Antibody variants against a bacterial EexN family lipoprotein

The starting design is an antibody Fv that sits against a largely helical surface of its target, a bacterial EexN family lipoprotein. All structures and outcomes here are predictions, with no measured affinities behind them.

Target: MKKIATIASALIICLSMTGCDDKTSVEWYVKHHEDMFSKYTECLLADSWHEVSCQNVRSAMNLEMEKPDVQDGLAAAREKLIERNRNLMGHK

Starting design: VH: QVQLVQSGAEVKKPGASVKVSCKASGYTFNKYYINWVRQAPGQGLEWMGDIFPAYRYTQYDKKFQGRVTMTRDTSISTAYMELSRLRSDDTAVYYCARTDPFESSHFDMDVWGQGTTVTVSS VL: DIQMTQSPSFLSASVGDRVTITCRASQGIVGFLAWYQQKPEKAPKRLIYAGSPLQSGVPSRFSGSGSGTEFTLTISSLQPEDFATYYCQQSQFVPYTFGQGTKLEIK

The predicted pose of the binder on its target:
């Protein structure tokens, strides 16, 4: 009888759960708030909500919204948007 | 269901102040902006300002700067707009309306209160 | 401040007509235009946000289009319940200004 193929399944799982983590997934952003705020701000300024990574970070922000740091992060991101728009109005 | 319910009509004299309340239900109050928009009789809509309840951040149209204060009480999911030194041309229906900051980068308003009539007359 | 100018200010039309309301911004707007319907004695109701998506529950006869400084609201087949005042609003630049309104009346 041939050898057990159990090790092949472990290799497909990418050697570690952290090494294969989708750093644009909802689950990843929920665990990494600094990266969540940075990506949310990027998506907000670009208005790129059609992109899956932007949809995911928005979902993560929504899931975590009751936490004080997330409320502050949302406010800070939208302040950057307001200021960028103010600067665009003055540019010309 | 999402709902904004405003306080009742007010009659004020010139020079007085008015404070209109806007109670939210059916959603997480802290997650959404509350805007204040007024409409004079027979006239169009005029944005006055907004507040983000979680952070207490406010923005006002410069036209009202110095006369308007927007506040909230998160324990009862209620936003307030106070307008001071009232004049007869402040006679209007005052609306609260929410903005979903997660939907996109826009600040338009998906749910509106029923309006509060404020009449300023001597 | 961004001026939002609607045309026409008044529009008389019959049930079944196709109507178009135009909104012009004094400065370019990138996807930050909304359309509202207001009936007498009622609060405004959002029809269209972010330039073209319909608010949930709004009939498909309503559509928004345009970009930059020129935007349109189209009602493809006017119904009795569509007689109202319509407002555009830009929400990119503080203060978030409305157009002066277009009153749509039954002929």
């Amino acid at each position: 009888m041939k050898k057990i193929a159990t090790i092949a399944s472990a290799l497909i799982i990418c050697l570690s759960m952290t090494g294969c983590d989708d750093k644009t997934s909802v689950e990843w952003y929920v665990k990494h708030h600094e990266d969540m705020f940075s990506k949310y701000t990027e998506c907000l300024l670009a208005d790129s909500w059609h992109e899956v990574s932007c949809q995911n970070v928005r979902s993560a922000m929504n899931l975590e919204m009751e936490k004080p740091d997330v409320q502050d992060g949302l406010a800070a991101a939208r302040e950057k948007l307001i200021e960028r728009n103010r600067n665009l109005m003055g540019h010309k | 269901q999402v709902q904004l319910v405003q306080s009742g009509a007010e009659v004020k004299k010139p020079g007085a102040s008015v404070k209109v309340s806007c109670k939210a239900s059916g959603y997480t109050f802290n997650k959404y902006y509350i805007n204040w928009v007024r409409q004079a009789p027979g006239q169009g809509l005029e944005w006055m300002g907004d507040i983000f309840p979680a952070y207490r951040y406010t923005q006002y149209d410069k036209k009202f700067q110095g006369r308007v204060t927007m506040t909230r009480d998160t324990s009862i999911s209620t936003a307030y707009m106070e307008l001071s030194r009232l004049r007869s041309d402040d006679t209007a229906v005052y609306y609260c309306a929410r903005t979903d900051p997660f939907e996109s980068s826009h600040f338009d308003m998906d749910v509106w209160g029923q309006g509060t009539t404020v009449t300023v007359s001597s | 401040d961004i001026q939002m100018t609607q045309s026409p200010s008044f529009l008389s039309a019959s049930v079944g007509d196709r109507v178009t309301i135009t909104c012009r911004a004094s400065q370019g707007i990138v996807g930050f235009l909304a359309w509202y319907q207001q009936k007498p004695e009622k609060a405004p109701k959002r029809l269209i946000y972010a330039g073209s998506p319909l608010q949930s529950g709004v009939p498909s006869r309503f559509s928004g289009s345009g970009s930059g400084t020129e935007f349109t609201l189209t009602i493809s087949s006017l119904q009795p319940e569509d007689f109202a005042t319509y407002y555009c609003q830009q929400s990119q630049f503080v203060p978030y200004t409305f157009g002066q309104g277009t009153k749509l009346e039954i002929k």

Antibody residues carry H: (heavy chain) or L: (light chain), target residues have no prefix, and numbering is sequential along each chain. CDR-H3 fills the middle of the site, with H:F102 against R58, M61, N62, M65 and L74, and H:F107 against R78 and I82. CDR-H2 follows the helix from Q71 to I82, CDR-H1 meets N62 and M65, and CDR-L3 covers N85, L88 and M89. Each design is compared with the baseline, the best design so far.

1. Problem: What do H:F102→V and L:V94→L do together? Solution: Predicted affinity increases, and both swaps enter the baseline. The valine in CDR-H3 keeps the ring's packing partners, though its backbone hydrogen bond to R58 goes. The longer leucine in CDR-L3 rests on I82, previously only grazed, and H:D50 gains a salt bridge with R78. Either swap could be responsible.

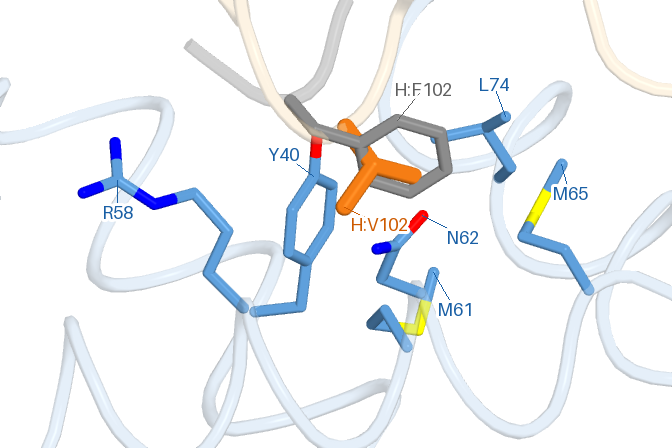
H:F102→V beside R58, M61, M65 and L74, with the old side chain gray, the new one orange and target residues blue. The close-ups each come from a single predicted structure, whose polar contacts are dashed; a bond that most other predictions lack is treated as absent in the text.

2. Problem: How does H:Y57→H in CDR-H2 fare? Solution: It is predicted to be harmful, so the baseline stands. Tyrosine lies against A75, whereas histidine leans on E79, and H:T28 loses its hold on E66. These losses may outweigh the new contact.

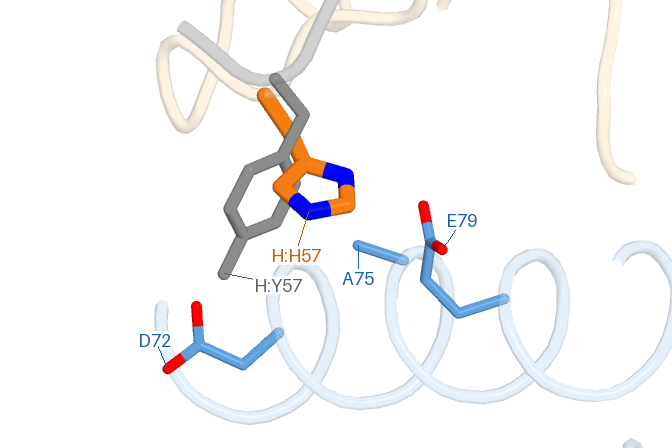
H:Y57→H near D72, A75 and E79.

3. Problem: What about H:Y57→T with H:T99→S in CDR-H3? Solution: Predicted affinity is about the same, and neither swap is kept. The short threonine gives up A75, and H:99 has no lasting target contact in either form. The tyrosine's contact with A75 therefore seems dispensable.

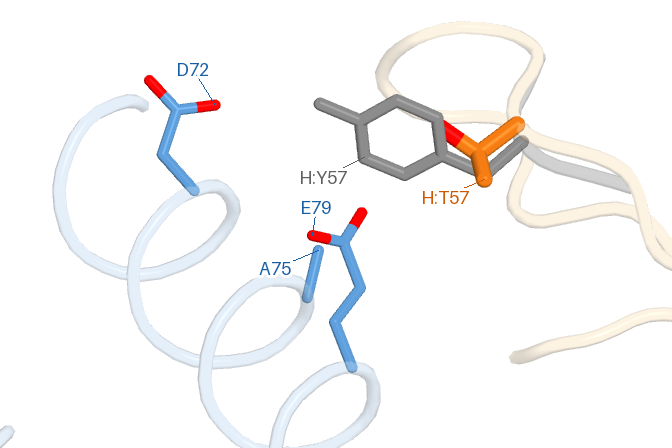
H:Y57→T near D72, A75 and E79.

4. Problem: What follows from H:F107→P and L:L94→F? Solution: Predicted affinity is far lower, and both are dropped. In the baseline, H:F107 covers R78 and L81 while L:L94 meets I82. The variant cannot be placed reliably on the target, so its contacts are unknown. Proline may distort CDR-H3, or phenylalanine may crowd CDR-L3.

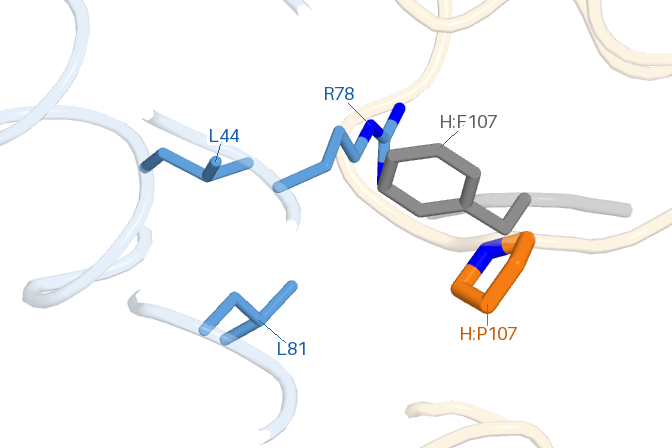
H:F107→P with L44, R78 and L81.

5. Problem: Suppose H:Y57→H comes with H:K31→F in CDR-H1. What happens? Solution: The pair is predicted to be helpful and joins the baseline. Phenylalanine gives up lysine's salt bridge with E66 but spreads over M65, E66 and Q71, while histidine now hydrogen-bonds to E79. Only H:F31 separates this from design 2, so the ring appears useful in this setting.

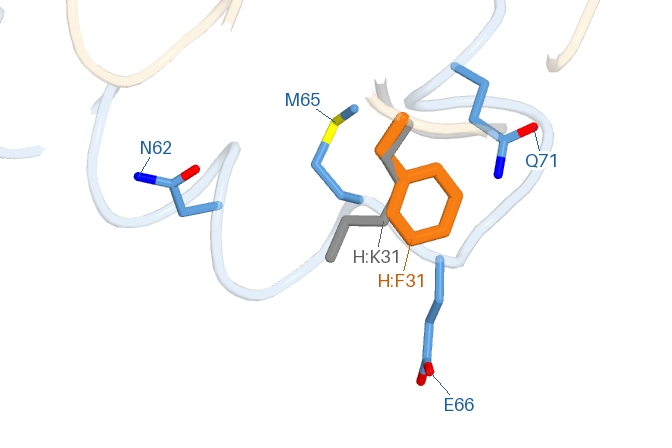
H:K31→F beside M65, E66 and Q71.

6. Problem: Does H:Y55→R in CDR-H2 change anything? Solution: Predicted affinity is higher, and the arginine is carried forward. Tyrosine hydrogen-bonds to D72 and touches A75, whereas arginine forms a salt bridge with D72. A positive, flexible side chain plausibly suits this acidic spot better than a bulky ring.

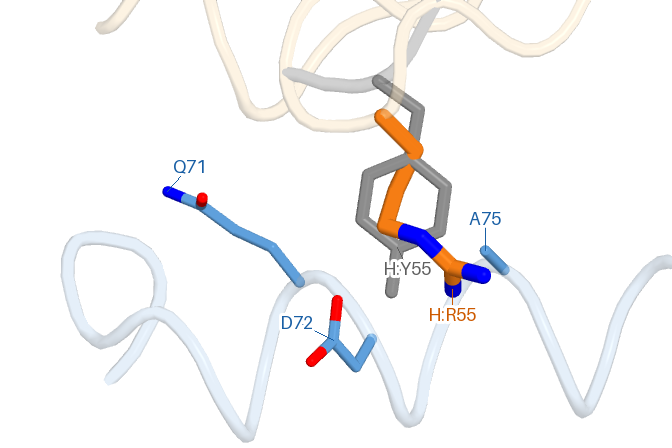
H:Y55→R with Q71, D72 and A75.

7. Problem: What is the effect of H:E103→D in CDR-H3 with L:G31→R in CDR-L1? Solution: They are predicted to be harmless but bring no gain, and are not kept. Aspartate retains the backbone hydrogen bond to R58 and adds a bond to N62. Arginine forms a salt bridge with D47, which glycine hardly reaches. The cost of taking these polar groups out of water may cancel the new bonds.

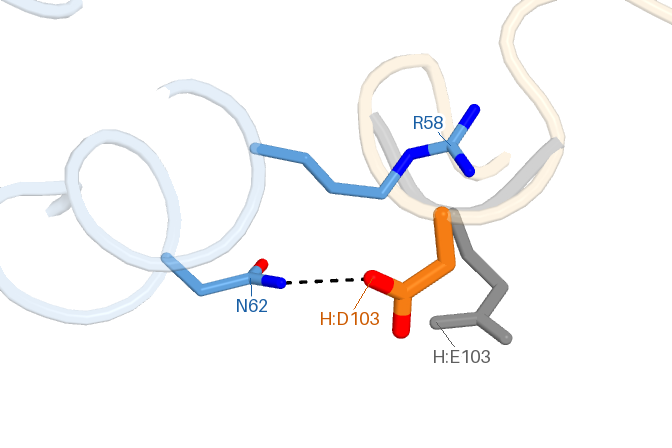
H:E103→D beside R58 and N62.

8. Problem: How do H:F31→I and H:F107→G compare with the baseline? Solution: Predicted affinity decreases sharply, so both are discarded. Isoleucine still meets M65 and adds Q71, but glycine has no side chain to lay over R78 and L81. As in design 4, losing H:F107 is the likely cause, though neither design isolates it.

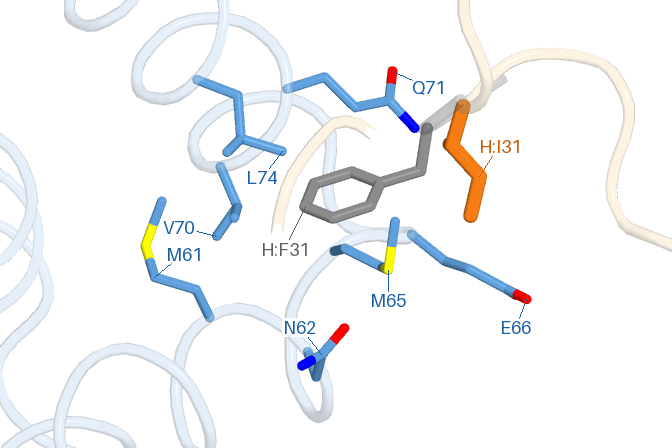
H:F31→I among M65, E66, Q71 and L74.

9. Problem: What if H:F31→K restores the lysine while L:Q27→Y alters CDR-L1? Solution: Predicted affinity increases, giving a new baseline. Lysine touches E66 as well as M65. Where glutamine only brushes M89, tyrosine lies against M89 and K92 and hydrogen-bonds to the backbone of L88. This wider contact may explain the gain, but the tyrosine is not tested alone.

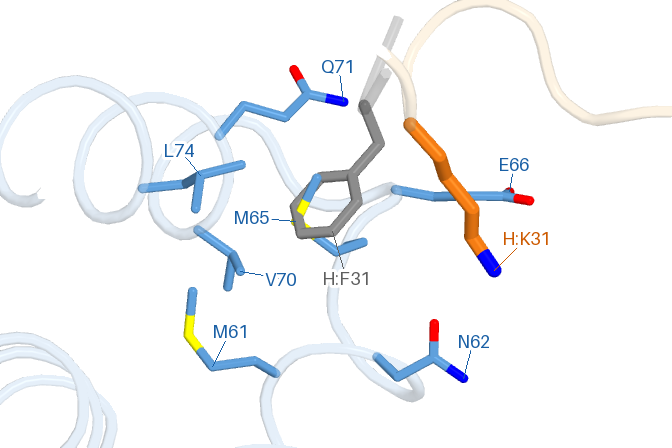
H:F31→K among M65, E66, Q71 and L74.

10. Problem: How does CDR-H3 respond to H:E103→Y and H:S105→L? Solution: The pair is predicted to be harmful and is set aside. Glutamate's hydrogen bond to N62 and serine's to Y40 and R58 give way to packing, with tyrosine against R58 and N62 and leucine against W49 and R58. Neighbouring H:V102 loses M61 and its backbone bond to R58, suggesting that the added bulk shifts the loop.

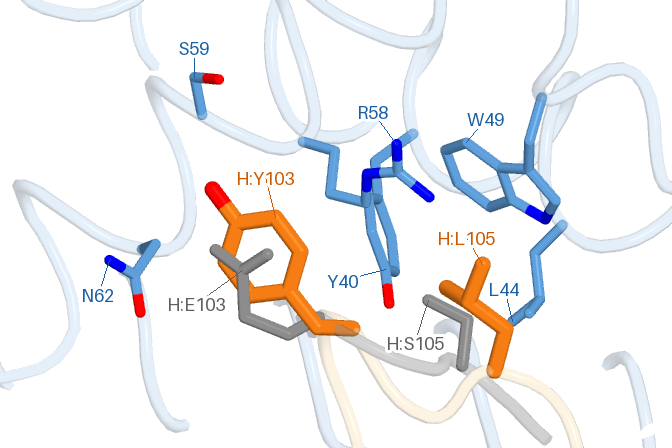
H:S105→L and H:E103→Y with Y40, W49, R58 and N62.

11. Problem: And H:E103→I with H:S105→P? Solution: Predicted affinity holds about level, and the baseline stays. The same polar side chains go, but isoleucine meets R58 and N62 and bonds to R58 through its backbone, while proline nestles against L44 and W49. Compact residues may compensate where the larger pair cannot.

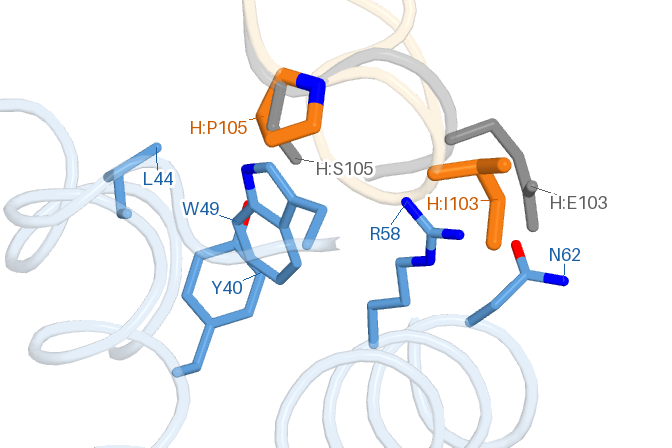
H:S105→P and H:E103→I with L44, W49, R58 and N62.

12. Problem: What comes of H:N30→L in CDR-H1 and H:Q59→N in CDR-H2? Solution: Together they are predicted to be harmless, though neither is adopted. H:30 only skims M65 and Q71 either way. The shorter asparagine loses glutamine's hydrogen bond to E79 and most of its contact with I82, so these seem to matter little.

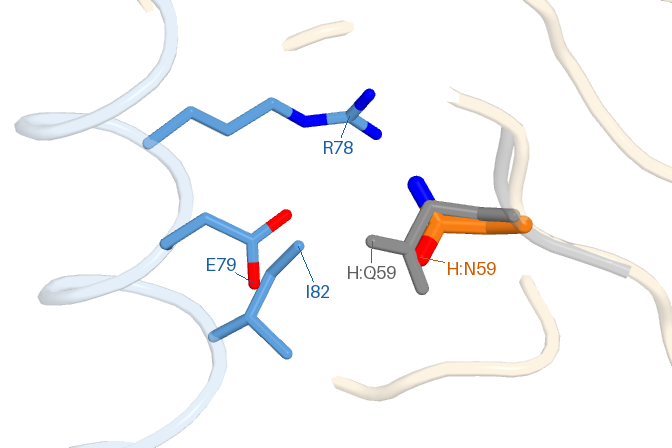
H:Q59→N near R78, E79 and I82.

13. Problem: Where do H:T28→S in CDR-H1 and H:R55→I lead? Solution: There is little change in predicted affinity, and the baseline remains. Serine preserves the hydrogen bond to E66. Isoleucine loses the D72 salt bridge, while H:H57 settles against E79. The gain in design 6 may thus owe something to removing tyrosine, beyond adding charge.

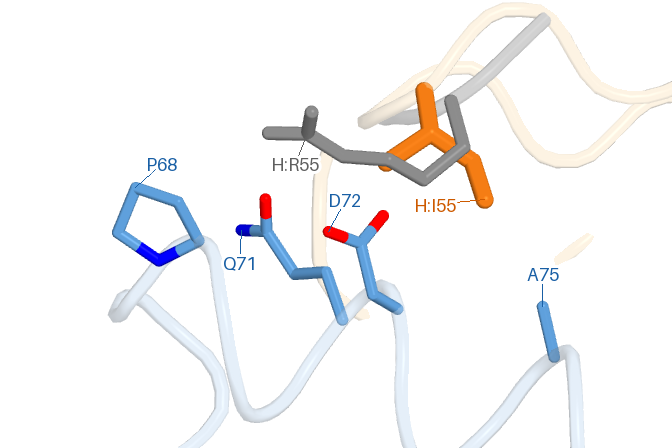
H:R55→I near Q71, D72 and A75.

14. Problem: What results from H:N30→Q with L:F93→V in CDR-L3? Solution: Predicted affinity is much lower, and both are rejected. Glutamine drops an already marginal contact, and valine still meets N85 and M89. Elsewhere, H:F52 leaves L74, and hydrogen bonds from H:Q59 to E79 and H:V102 to R58 disappear. The aromatic ring may help seat the whole Fv, but the contacts do not fully explain so large a fall.

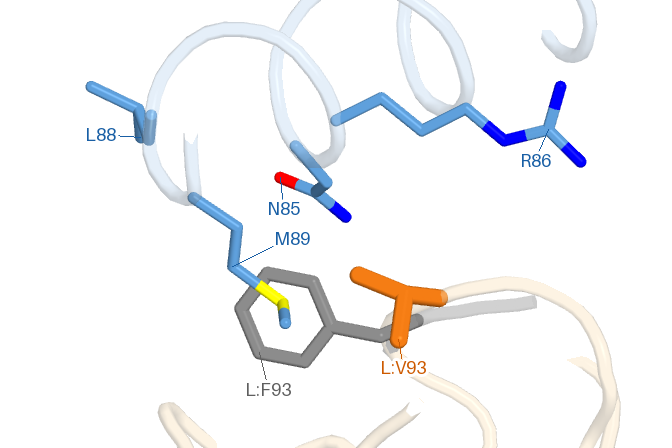
L:F93→V beside N85, L88 and M89.

15. Problem: What does H:D50→W do in CDR-H2? Solution: It is predicted to be harmless, without improving on the baseline, and is not kept. The salt bridge with R78 vanishes, and tryptophan merely grazes I82. New backbone hydrogen bonds, from H:P101 to R78 and H:V102 to Y40, may make up the difference.

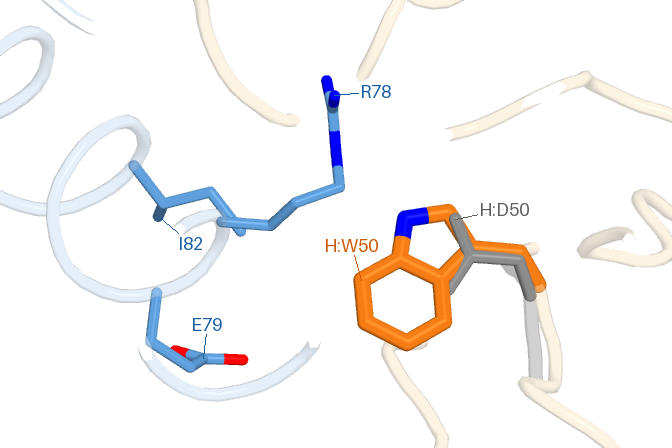
H:D50→W near R78, E79 and I82.

The best overall is design 9, with a confidently modelled interface and far higher predicted affinity than the start. It carries H:Y55→R, H:Y57→H, H:F102→V, L:Q27→Y and L:V94→L.

Final design: VH: QVQLVQSGAEVKKPGASVKVSCKASGYTFNKYYINWVRQAPGQGLEWMGDIFPARRHTQYDKKFQGRVTMTRDTSISTAYMELSRLRSDDTAVYYCARTDPVESSHFDMDVWGQGTTVTVSS VL: DIQMTQSPSFLSASVGDRVTITCRASYGIVGFLAWYQQKPEKAPKRLIYAGSPLQSGVPSRFSGSGSGTEFTLTISSLQPEDFATYYCQQSQFLPYTFGQGTKLEIK

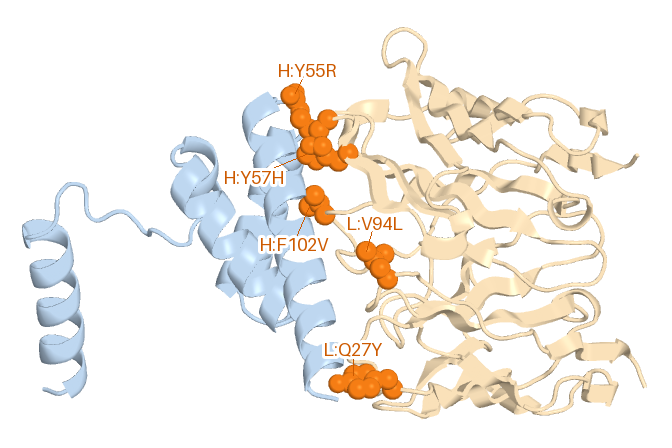
The final complex, with the target pale blue, the binder pale orange and side chains that differ from the start as orange spheres.

The predictions favor a binder that covers this target's helices with well-fitted hydrophobic side chains. Aromatic rings at H:107, over R78 and L81, and L:93, over N85 and M89, appear to carry the interface, although the evidence comes from paired swaps. Also favored, again in pairs, are valine at H:102 against M61 and M65, leucine at L:94 against I82, and tyrosine at L:27 against M89 and K92. Beside D72, H:55 does better with arginine than tyrosine, and isoleucine seems tolerated.

Individual polar contacts look more replaceable, including those of H:D50 and H:Q59, and adding a salt bridge need not raise predicted affinity. The changes to avoid are stripping the rings from H:107 or L:93 and placing bulky side chains at H:103 and H:105 together.